# Side-chain swaps in an antibody Fv against a Paenibacillus DUF7352 protein

The target is a DUF7352 domain-containing protein from Paenibacillus.

Target sequence: MSVIYKYPVYPSLTTQTIEVPSSSKIISAVVQNGDIVVYALVPGEEASPNWNVIKRIVVVGTGWQFHADDKTRFISTVQSGSLVWHVFELTD

Starting heavy and light variable domains, each numbered sequentially: VH: EVQLQESGPSLVKPSQTLSLTCSVTGDIIWRTRWSWIRKFPGNKLEYMGYIDSSGDTYYHPSLKSRISITRDTSKNQHYLQLSSVTTEDTATYYCANGLLAYWGEGTLVTVSA VL: DIVLTQSPATLSVTPGDSVSLSCRASQSVNIALHWYQQKSHESPRLLIKYALLLQSGIPSRFSGSGSGTDFTLSINSVETEDFGMYFCQQGLLDPPTFGGGTKLEIK

A model of the two together, with the target as the first chain:
């Protein structure tokens, strides 16, 4: 059985790393209680490997210059107050 | 609600290692970034470093050779170690979350012979 | 490192006055500029995040503006509990850095 975990992330040009169980997928990002969070779909414990992997996340505002390439995967655009944020995963 | 509390010795001798613990309630340390900040006499704040939910760390370049930030997710704690301290490391030390929205109460550490 | 310069260093006011505190960055930090209050013997308290977003629980008399290199914290009608230190902080690039602070004191 699968489970959903959430991970707070913050707008910045720096890459943030999160440790998730192997085979997890980042499935969405939202604003929750004033915070930007990403959600990961995690495989069930019995089917889940016993090791973790690192996911890299960057969150940028509209108009920010940042490096994007074919490994930059879009997750979601979210709004917090009057500010709009774009959440990406940097894949390998 | 997130609550943070620093603990550790208030007096450390020069050349020793300063070791502090941050205890966190209301959030799971392994799912968020946790930071250490210090405030020198004279109201100067210095961001020391962070540990990401992954366990990856970032350290201020001026401290990189002396600092270590670690965690124990089973205890909801993260730790600061600063080696080879001098009297210039006398400061109030704070732990905080990644956006610095929640701060501990702070603990004064005096480095003196 | 991105240097944040706060001015004035000290601001003496009477309760009821409206004030503005300045923070200038040595290079653009876009809107990743945050404001904190620290009263005597207390921990810093986040007031404004990302230049303009009021943190939950902070009175609406506080507001923030600016982008790039020039930022302002405004307090409309200062109250007696507002006296203390105010710091800006950039979170755009590592290392995060703080300004030198502005002391808001009673005239």

All structures and outcomes described here are computed predictions, and none comes from an experiment.

## 1. Heavy Asp56→Gly and light Ile31→Phe

In the starting design, which is the first incumbent, heavy Asp56 hydrogen-bonds to target Thr17, and light Ile31 rests on target Leu83 and Trp85. For the variant with Gly and Phe at these respective positions, predicted affinity falls relative to the incumbent.

Gly56 makes no lasting contact, and Phe31 keeps Leu83 but loses Trp85. Either the missing bond or a poorly fitting ring could be responsible.

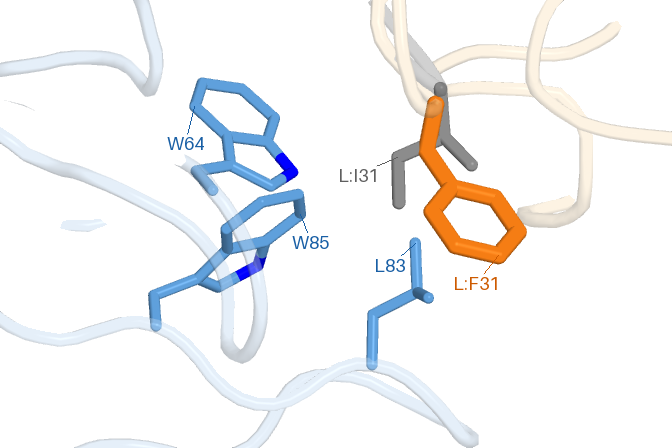
Light Ile31→Phe, with the old side chain in gray, the new one in orange, and target Trp64, Leu83 and Trp85 in blue. Here and below, any dashes link polar atoms that lie close in one sampled model; some don't hold up in repeat predictions, and the text doesn't count them.

## 2. Heavy Asp52→Leu

Heavy Asp52, in CDR-H2, hydrogen-bonds to the backbone and side chain of target Thr17. When Leu is introduced here, modelled binding declines.

Leu52 lies against target Thr15 instead. Heavy Ser54 loses its bond to Thr17, while heavy Arg33 and Ser53 gain bonds along the same stretch. These gains apparently cannot replace the polar pairing that Asp provides.

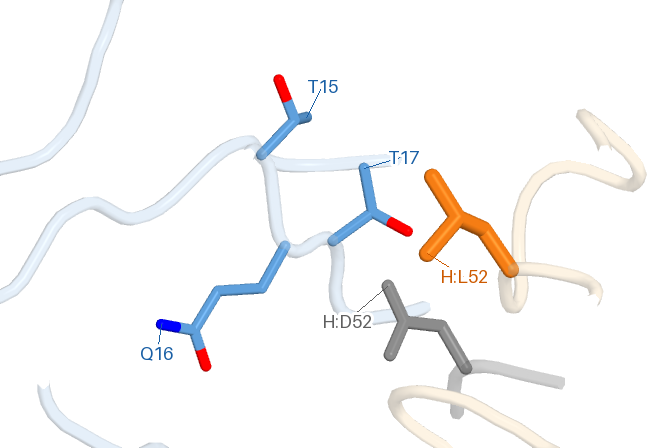
Heavy Asp52→Leu beside target Thr15, Gln16 and Thr17.

## 3. Light Leu52→Asn

Light Leu52, in CDR-L2, sits against target Leu83. Benchmarked against the incumbent, the Asn variant ranks lower for predicted binding.

Asn52 only grazes target Ser82 and Leu83. The lost hydrophobic contact probably outweighs the polar contacts gained elsewhere, including a salt bridge from light Lys49 to target Asp35.

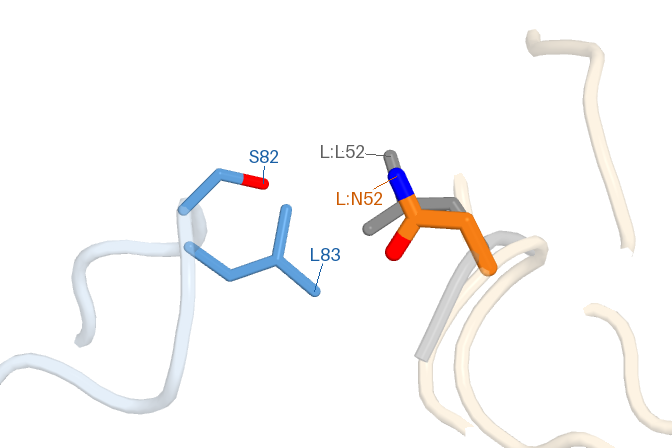
Light Leu52→Asn beside target Ser82 and Leu83.

## 4. Heavy Leu99→Asn

Heavy Leu99, in CDR-H3, leans on target Tyr10. For the Asn variant, predicted affinity rises, and it becomes the incumbent.

Asn99 keeps the Tyr10 contact, and light Lys49 gains the salt bridge to target Asp35. An amide may suit the surroundings of this charged pair better than a hydrocarbon does, although variant 3 shows that the bridge alone does not guarantee a gain.

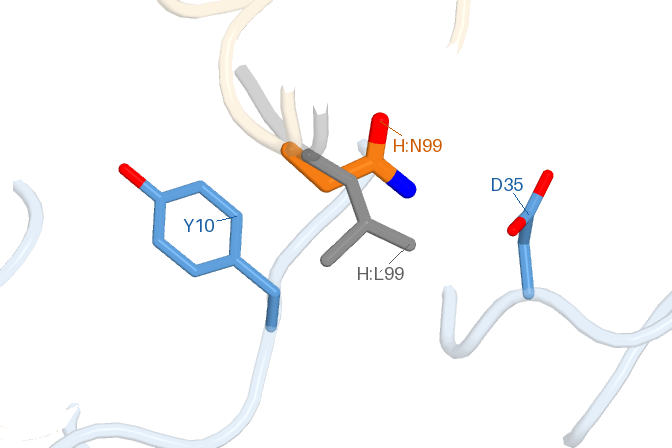
Heavy Leu99→Asn with target Tyr10 and Asp35.

## 5. Heavy Asn99→Leu and light Leu53→Met

Heavy Asn99, on target Tyr10, reverts to Leu, while light Leu53, on target Ser80 and Leu83, becomes Met. When these swaps enter the incumbent, computed binding declines.

Both positions keep their partners, but the bridge from light Lys49 to target Asp35 disappears. The reversion is a plausible cause because it undoes variant 4, and the effect of Met53 is not isolated.

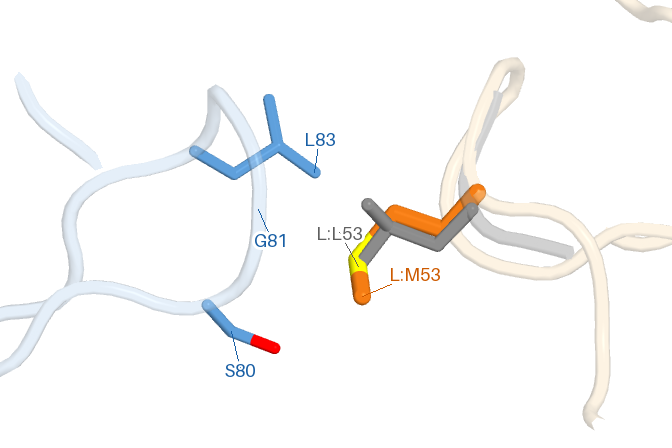
Light Leu53→Met near target Ser80, Gly81 and Leu83.

## 6. Light Ala32→Val

Light Ala32, in CDR-L1, makes only glancing contact with target Trp64. Against the incumbent, the Val variant ranks lower for predicted binding.

Val32 meets Trp64 more fully, but light Tyr50 loses its hydrogen bond to the backbone of target Pro11, and heavy Thr32 replaces heavy Arg33 in bonding to target Tyr10. The branched side chain may nudge its neighbours out of position.

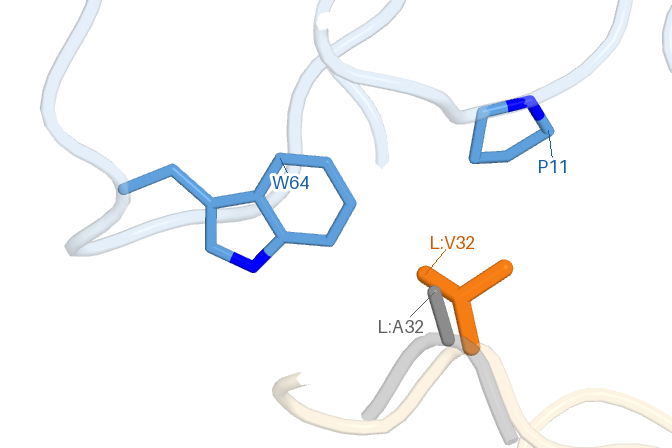
Light Ala32→Val with target Pro11 and Trp64.

## 7. Heavy Ser54→Tyr and light Asp94→His

Heavy Ser54 hydrogen-bonds to target Thr17 and fits against it and Ile18, while light Asp94, in CDR-L3, touches target Thr14. For the variant carrying Tyr54 and His94, predicted affinity falls sharply.

The complex cannot be modelled reliably, so the new contacts are unknown. Tyr may be too large for the serine's place, but His could also contribute.

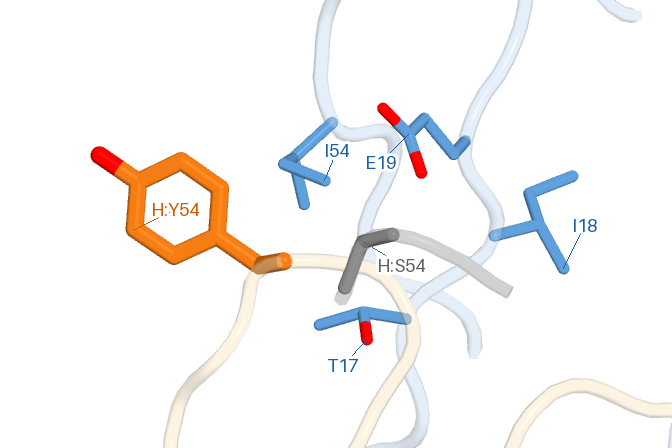
Heavy Ser54→Tyr with target Thr17, Ile18, Glu19 and Ile54.

## 8. Light Tyr50→Leu

Light Tyr50, in CDR-L2, hydrogen-bonds to the backbone of target Pro11 and nestles against Pro11 and Trp85. When Leu takes its place, modelled binding declines steeply.

No dependable binding geometry emerges. Leu lacks both the ring and the hydroxyl, so either loss might explain the result.

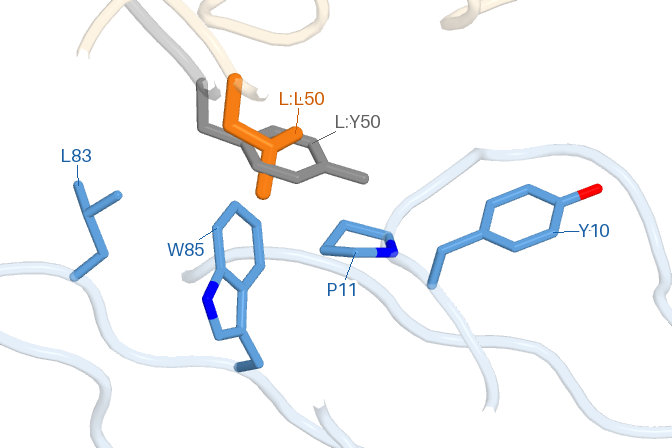
Light Tyr50→Leu with target Tyr10, Pro11, Leu83 and Trp85.

## 9. Light Tyr50→Phe

This swap keeps the ring that meets target Pro11 and Trp85 and removes the hydroxyl that bonds to the Pro11 backbone. Benchmarked against the incumbent, the variant ranks far lower for predicted binding.

Phe50 contacts target Pro11, Leu83 and Trp85 but forms no hydrogen bond. Since the packing survives, the hydroxyl appears to be central to this position.

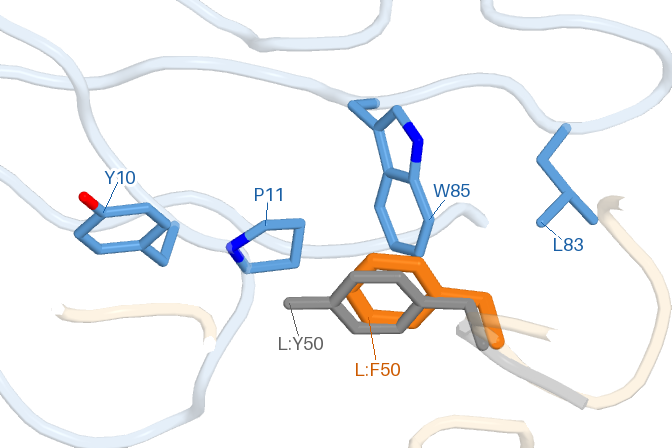
Light Tyr50→Phe among target Tyr10, Pro11, Leu83 and Trp85.

## 10. Heavy Ser54→Glu and light Tyr50→Val

Glu replaces heavy Ser54 beside target Thr17 and Ile18, and Val replaces light Tyr50 on target Pro11 and Trp85. For this variant, expected affinity falls far below the incumbent's.

Its placement on the target is too uncertain to assign contacts. Given variants 8 and 9, losing Tyr50 could be enough, so little can be concluded about Glu54.

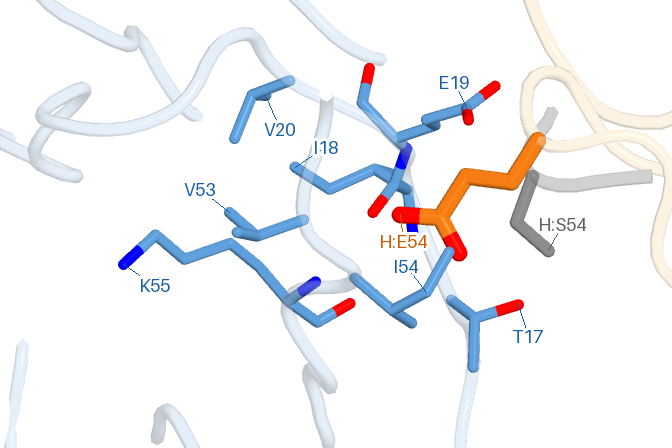
Heavy Ser54→Glu, with the variant laid onto the incumbent's pose, near target Thr17, Ile18, Glu19 and Ile54.

## 11. Light Asn30→Tyr

Light Asn30, in CDR-L1, lies against target Trp64. When Tyr is introduced, predicted binding improves, and this variant, which retains heavy Asn99, becomes the incumbent.

Tyr30 still contacts Trp64 and adds a hydrogen bond to the backbone of target Gln65. Its ring probably complements the indole while carrying the hydroxyl farther than Asn can reach.

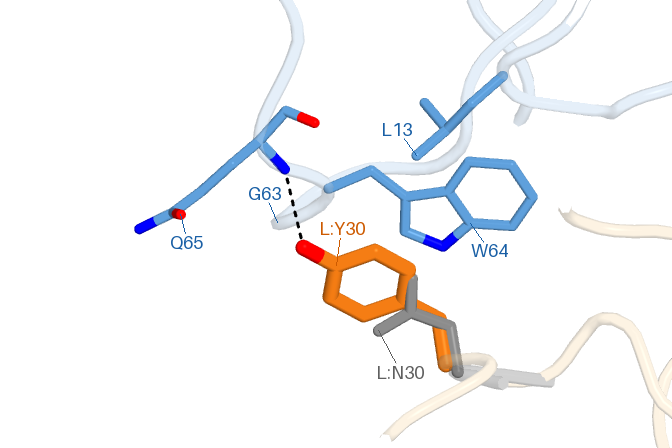
Light Asn30→Tyr with target Leu13, Gly63, Trp64 and Gln65.

## 12. Heavy Asp52→Asn and light Tyr30→Ile

Heavy Asp52 bonds to the backbone and side chain of target Thr17, and light Tyr30 engages target Trp64 and Gln65. Compared with the incumbent, the variant with Asn52 and Ile30 ranks far lower for computed binding.

Asn52 keeps the side-chain bond to Thr17 and Ile30 stays on Trp64, but neither bonds to the target backbone. Those losses probably explain the drop, in unknown shares, despite a salt bridge gained between heavy Arg71 and target Glu19.

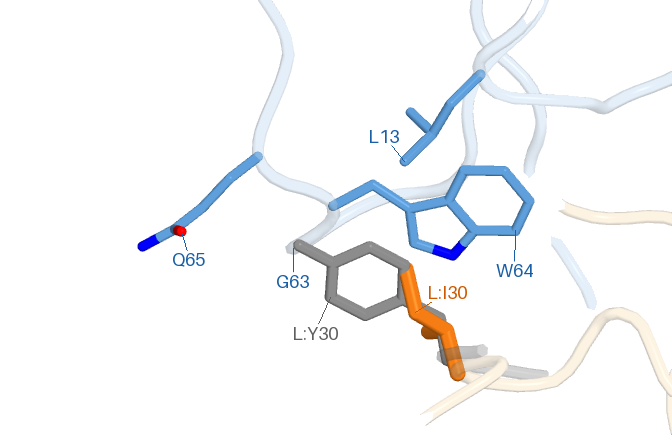
Light Tyr30→Ile near target Leu13, Gly63, Trp64 and Gln65.

## 13. Light Tyr30→Phe and light Leu92→Gln

Light Tyr30 bonds to target Gln65 and shares target Trp64 with light Leu92, which also covers target Leu13 and bonds through its backbone to Ser12 and Leu13. For the variant with Phe30 and Gln92, predicted affinity falls steeply.

Phe30 merely brushes Trp64, and Gln92 keeps only the packing against Leu13. Light Gly91, Leu93 and Asp94 also lose their hold on target Ser12 to Thr14. CDR-L3 seems to loosen as a whole, though neither swap can be singled out.

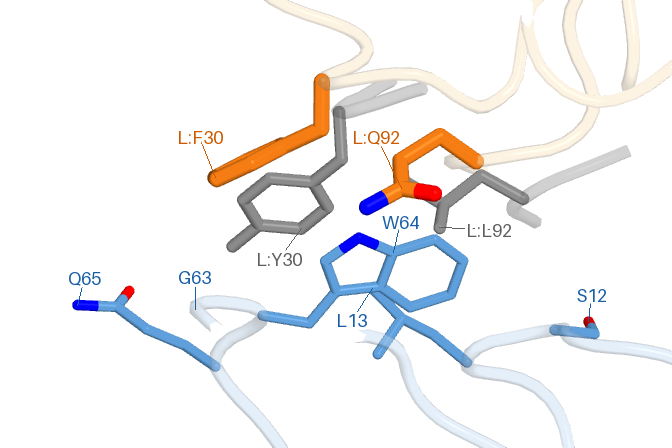
Light Leu92→Gln and Tyr30→Phe with target Ser12, Leu13, Trp64 and Gln65.

## 14. Heavy Gly98→Met and light Leu93→Trp

Heavy Gly98 skims target Tyr10, and light Leu93 rests on target Leu13. When Met98 and Trp93 are introduced, modelled binding holds roughly steady, and the incumbent stays.

Met98 finds no stable partner, while Trp93 keeps the Leu13 contact. The extra bulk may simply be tolerated, or opposing effects may cancel.

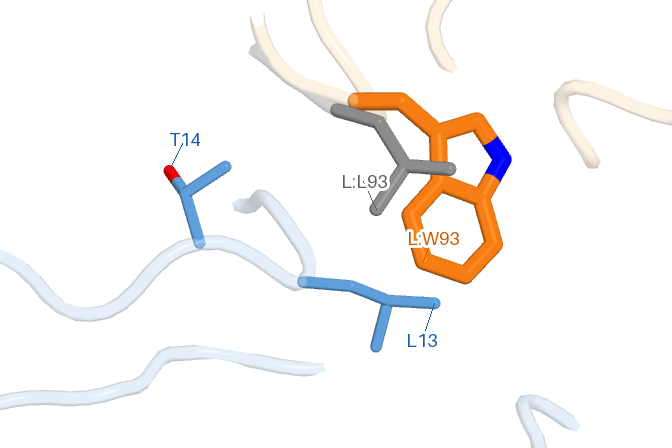
Light Leu93→Trp beside target Leu13 and Thr14.

## 15. Heavy Asp52→Ser and light Tyr30→Val

Ser replaces heavy Asp52, the partner of target Thr17, and Val replaces light Tyr30, the partner of target Trp64 and Gln65. Benchmarked against the incumbent, this variant ranks far lower for predicted binding.

Ser52 scarcely reaches Thr17, and Val30 touches Trp64 without bonding to Gln65. As in variant 12, heavy Arg71 pairs with target Glu19 but apparently cannot offset the hydrogen bonds lost at the swapped positions.

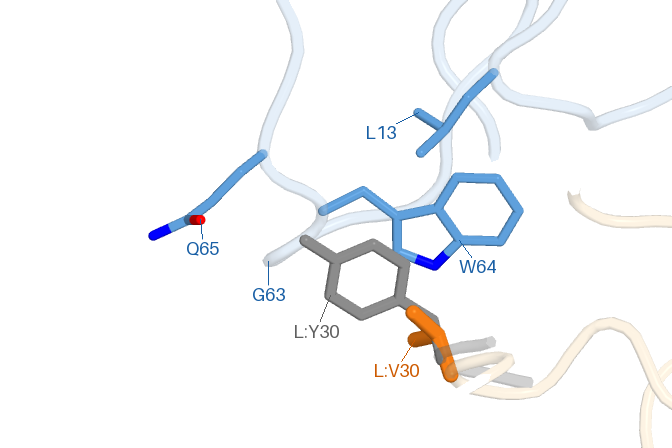
Light Tyr30→Val with target Leu13, Gly63, Trp64 and Gln65.

## 16. Light Tyr50→Trp

A larger aromatic replaces light Tyr50, which bonds to the target Pro11 backbone and lies against Pro11 and Trp85. For the Trp variant, predicted affinity falls relative to the incumbent.

Trp50 covers target Pro11, Leu83 and Trp85 without the backbone bond. Light Lys49 also loses its bond to target Gly34, and light Leu52 leaves Leu83. The broad ring may partly compensate, since the drop is milder than with Phe or Leu.

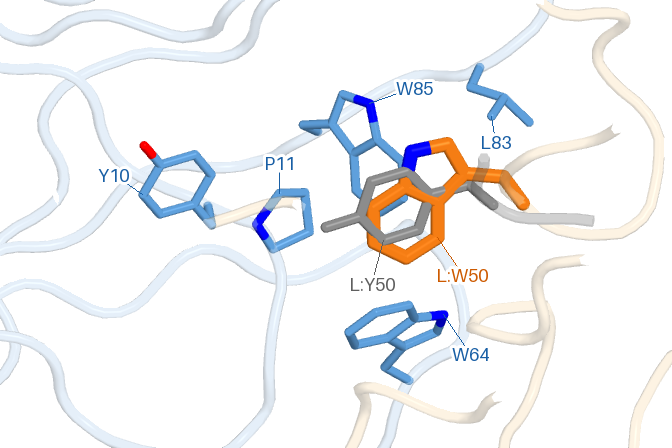
Light Tyr50→Trp among target Pro11, Trp64, Leu83 and Trp85.

## 17. Heavy Arg31→Leu and heavy Ser53→Ala

Heavy Arg31, in CDR-H1, lies on target Tyr7, and heavy Ser53, in CDR-H2, bonds to the backbone of target Thr17. When Leu31 and Ala53 are introduced, predicted binding improves, and the variant becomes the incumbent.

Leu31 has no persistent target contact. Ala53 tucks against target Thr17 and Ile18 and bonds to Thr17 through its own backbone, while heavy Trp30 gains contact with target Pro8. The heavy loops may settle into a more hydrophobic fit, but the credit belongs to the pair of swaps.

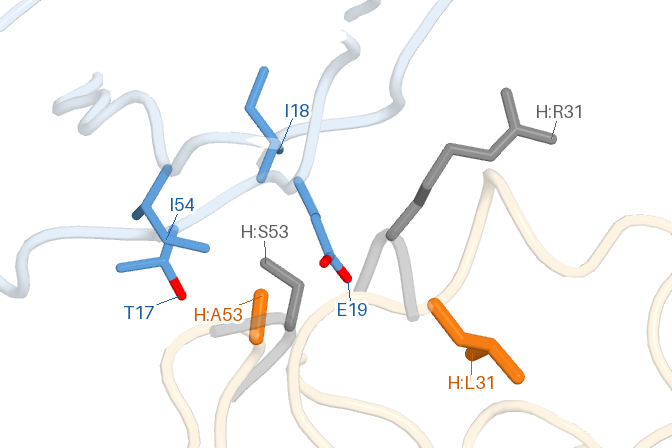
Heavy Ser53→Ala and Arg31→Leu, with the old binder laid onto the new pose, near target Thr17, Ile18, Glu19 and Ile54.

## The resulting design

Variant 17 is the best overall, carrying heavy Arg31→Leu, Ser53→Ala and Leu99→Asn together with light Asn30→Tyr. It ranks far above the starting design for predicted binding, and its interface is modelled with confidence.

Final sequences: VH: EVQLQESGPSLVKPSQTLSLTCSVTGDIIWLTRWSWIRKFPGNKLEYMGYIDASGDTYYHPSLKSRISITRDTSKNQHYLQLSSVTTEDTATYYCANGNLAYWGEGTLVTVSA VL: DIVLTQSPATLSVTPGDSVSLSCRASQSVYIALHWYQQKSHESPRLLIKYALLLQSGIPSRFSGSGSGTDFTLSINSVETEDFGMYFCQQGLLDPPTFGGGTKLEIK

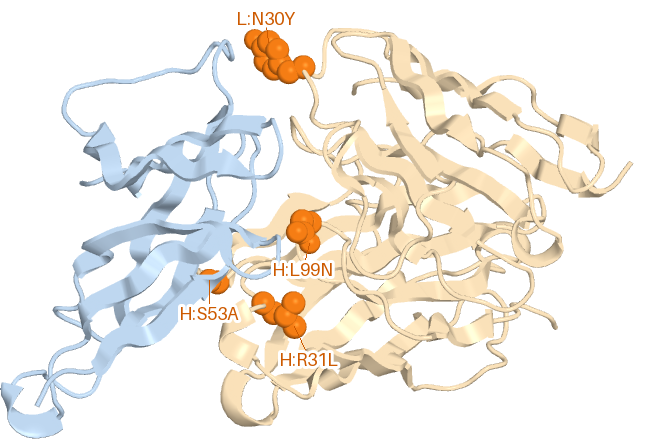
The final complex, with the target in pale blue, the binder in pale orange and the side chains that differ from the start as orange spheres.

## What this target wants from a binder

The predictions favor tyrosines at light 30 and light 50, each setting its ring against a target tryptophan and its hydroxyl against the target backbone. Around them, they favor aliphatic residues at light 31, 52 and 53 over target Leu83, although only position 52 is tested alone. Light Gly91 and Leu92 hold target Ser12 and Leu13 through backbone bonds, and light Lys49 engages target Gly34 and Asp35.

On the heavy chain, the predictions prefer Asn to Leu at 99, beside target Tyr10, and Ala53 together with Leu31. Small residues at 53 and 54 appear to suit the surface around target Thr17, Ile18 and Ile54. In the final model, heavy Thr32 also meets Thr17 and Ile18, and heavy Trp30 covers target Pro8 and Val37. Asp is favored over Leu at heavy 52, though it is not among the final contacts.

The predictions disfavor removing either tyrosine hydroxyl, placing polar Asn at light 52 and enlarging light Ala32 to Val. Larger residues at heavy 54 and Gln at light 92 are also suspect, but only from paired swaps. Across these variants, added packing does not appear to repay the loss of a tyrosine's hydrogen bond to the target backbone.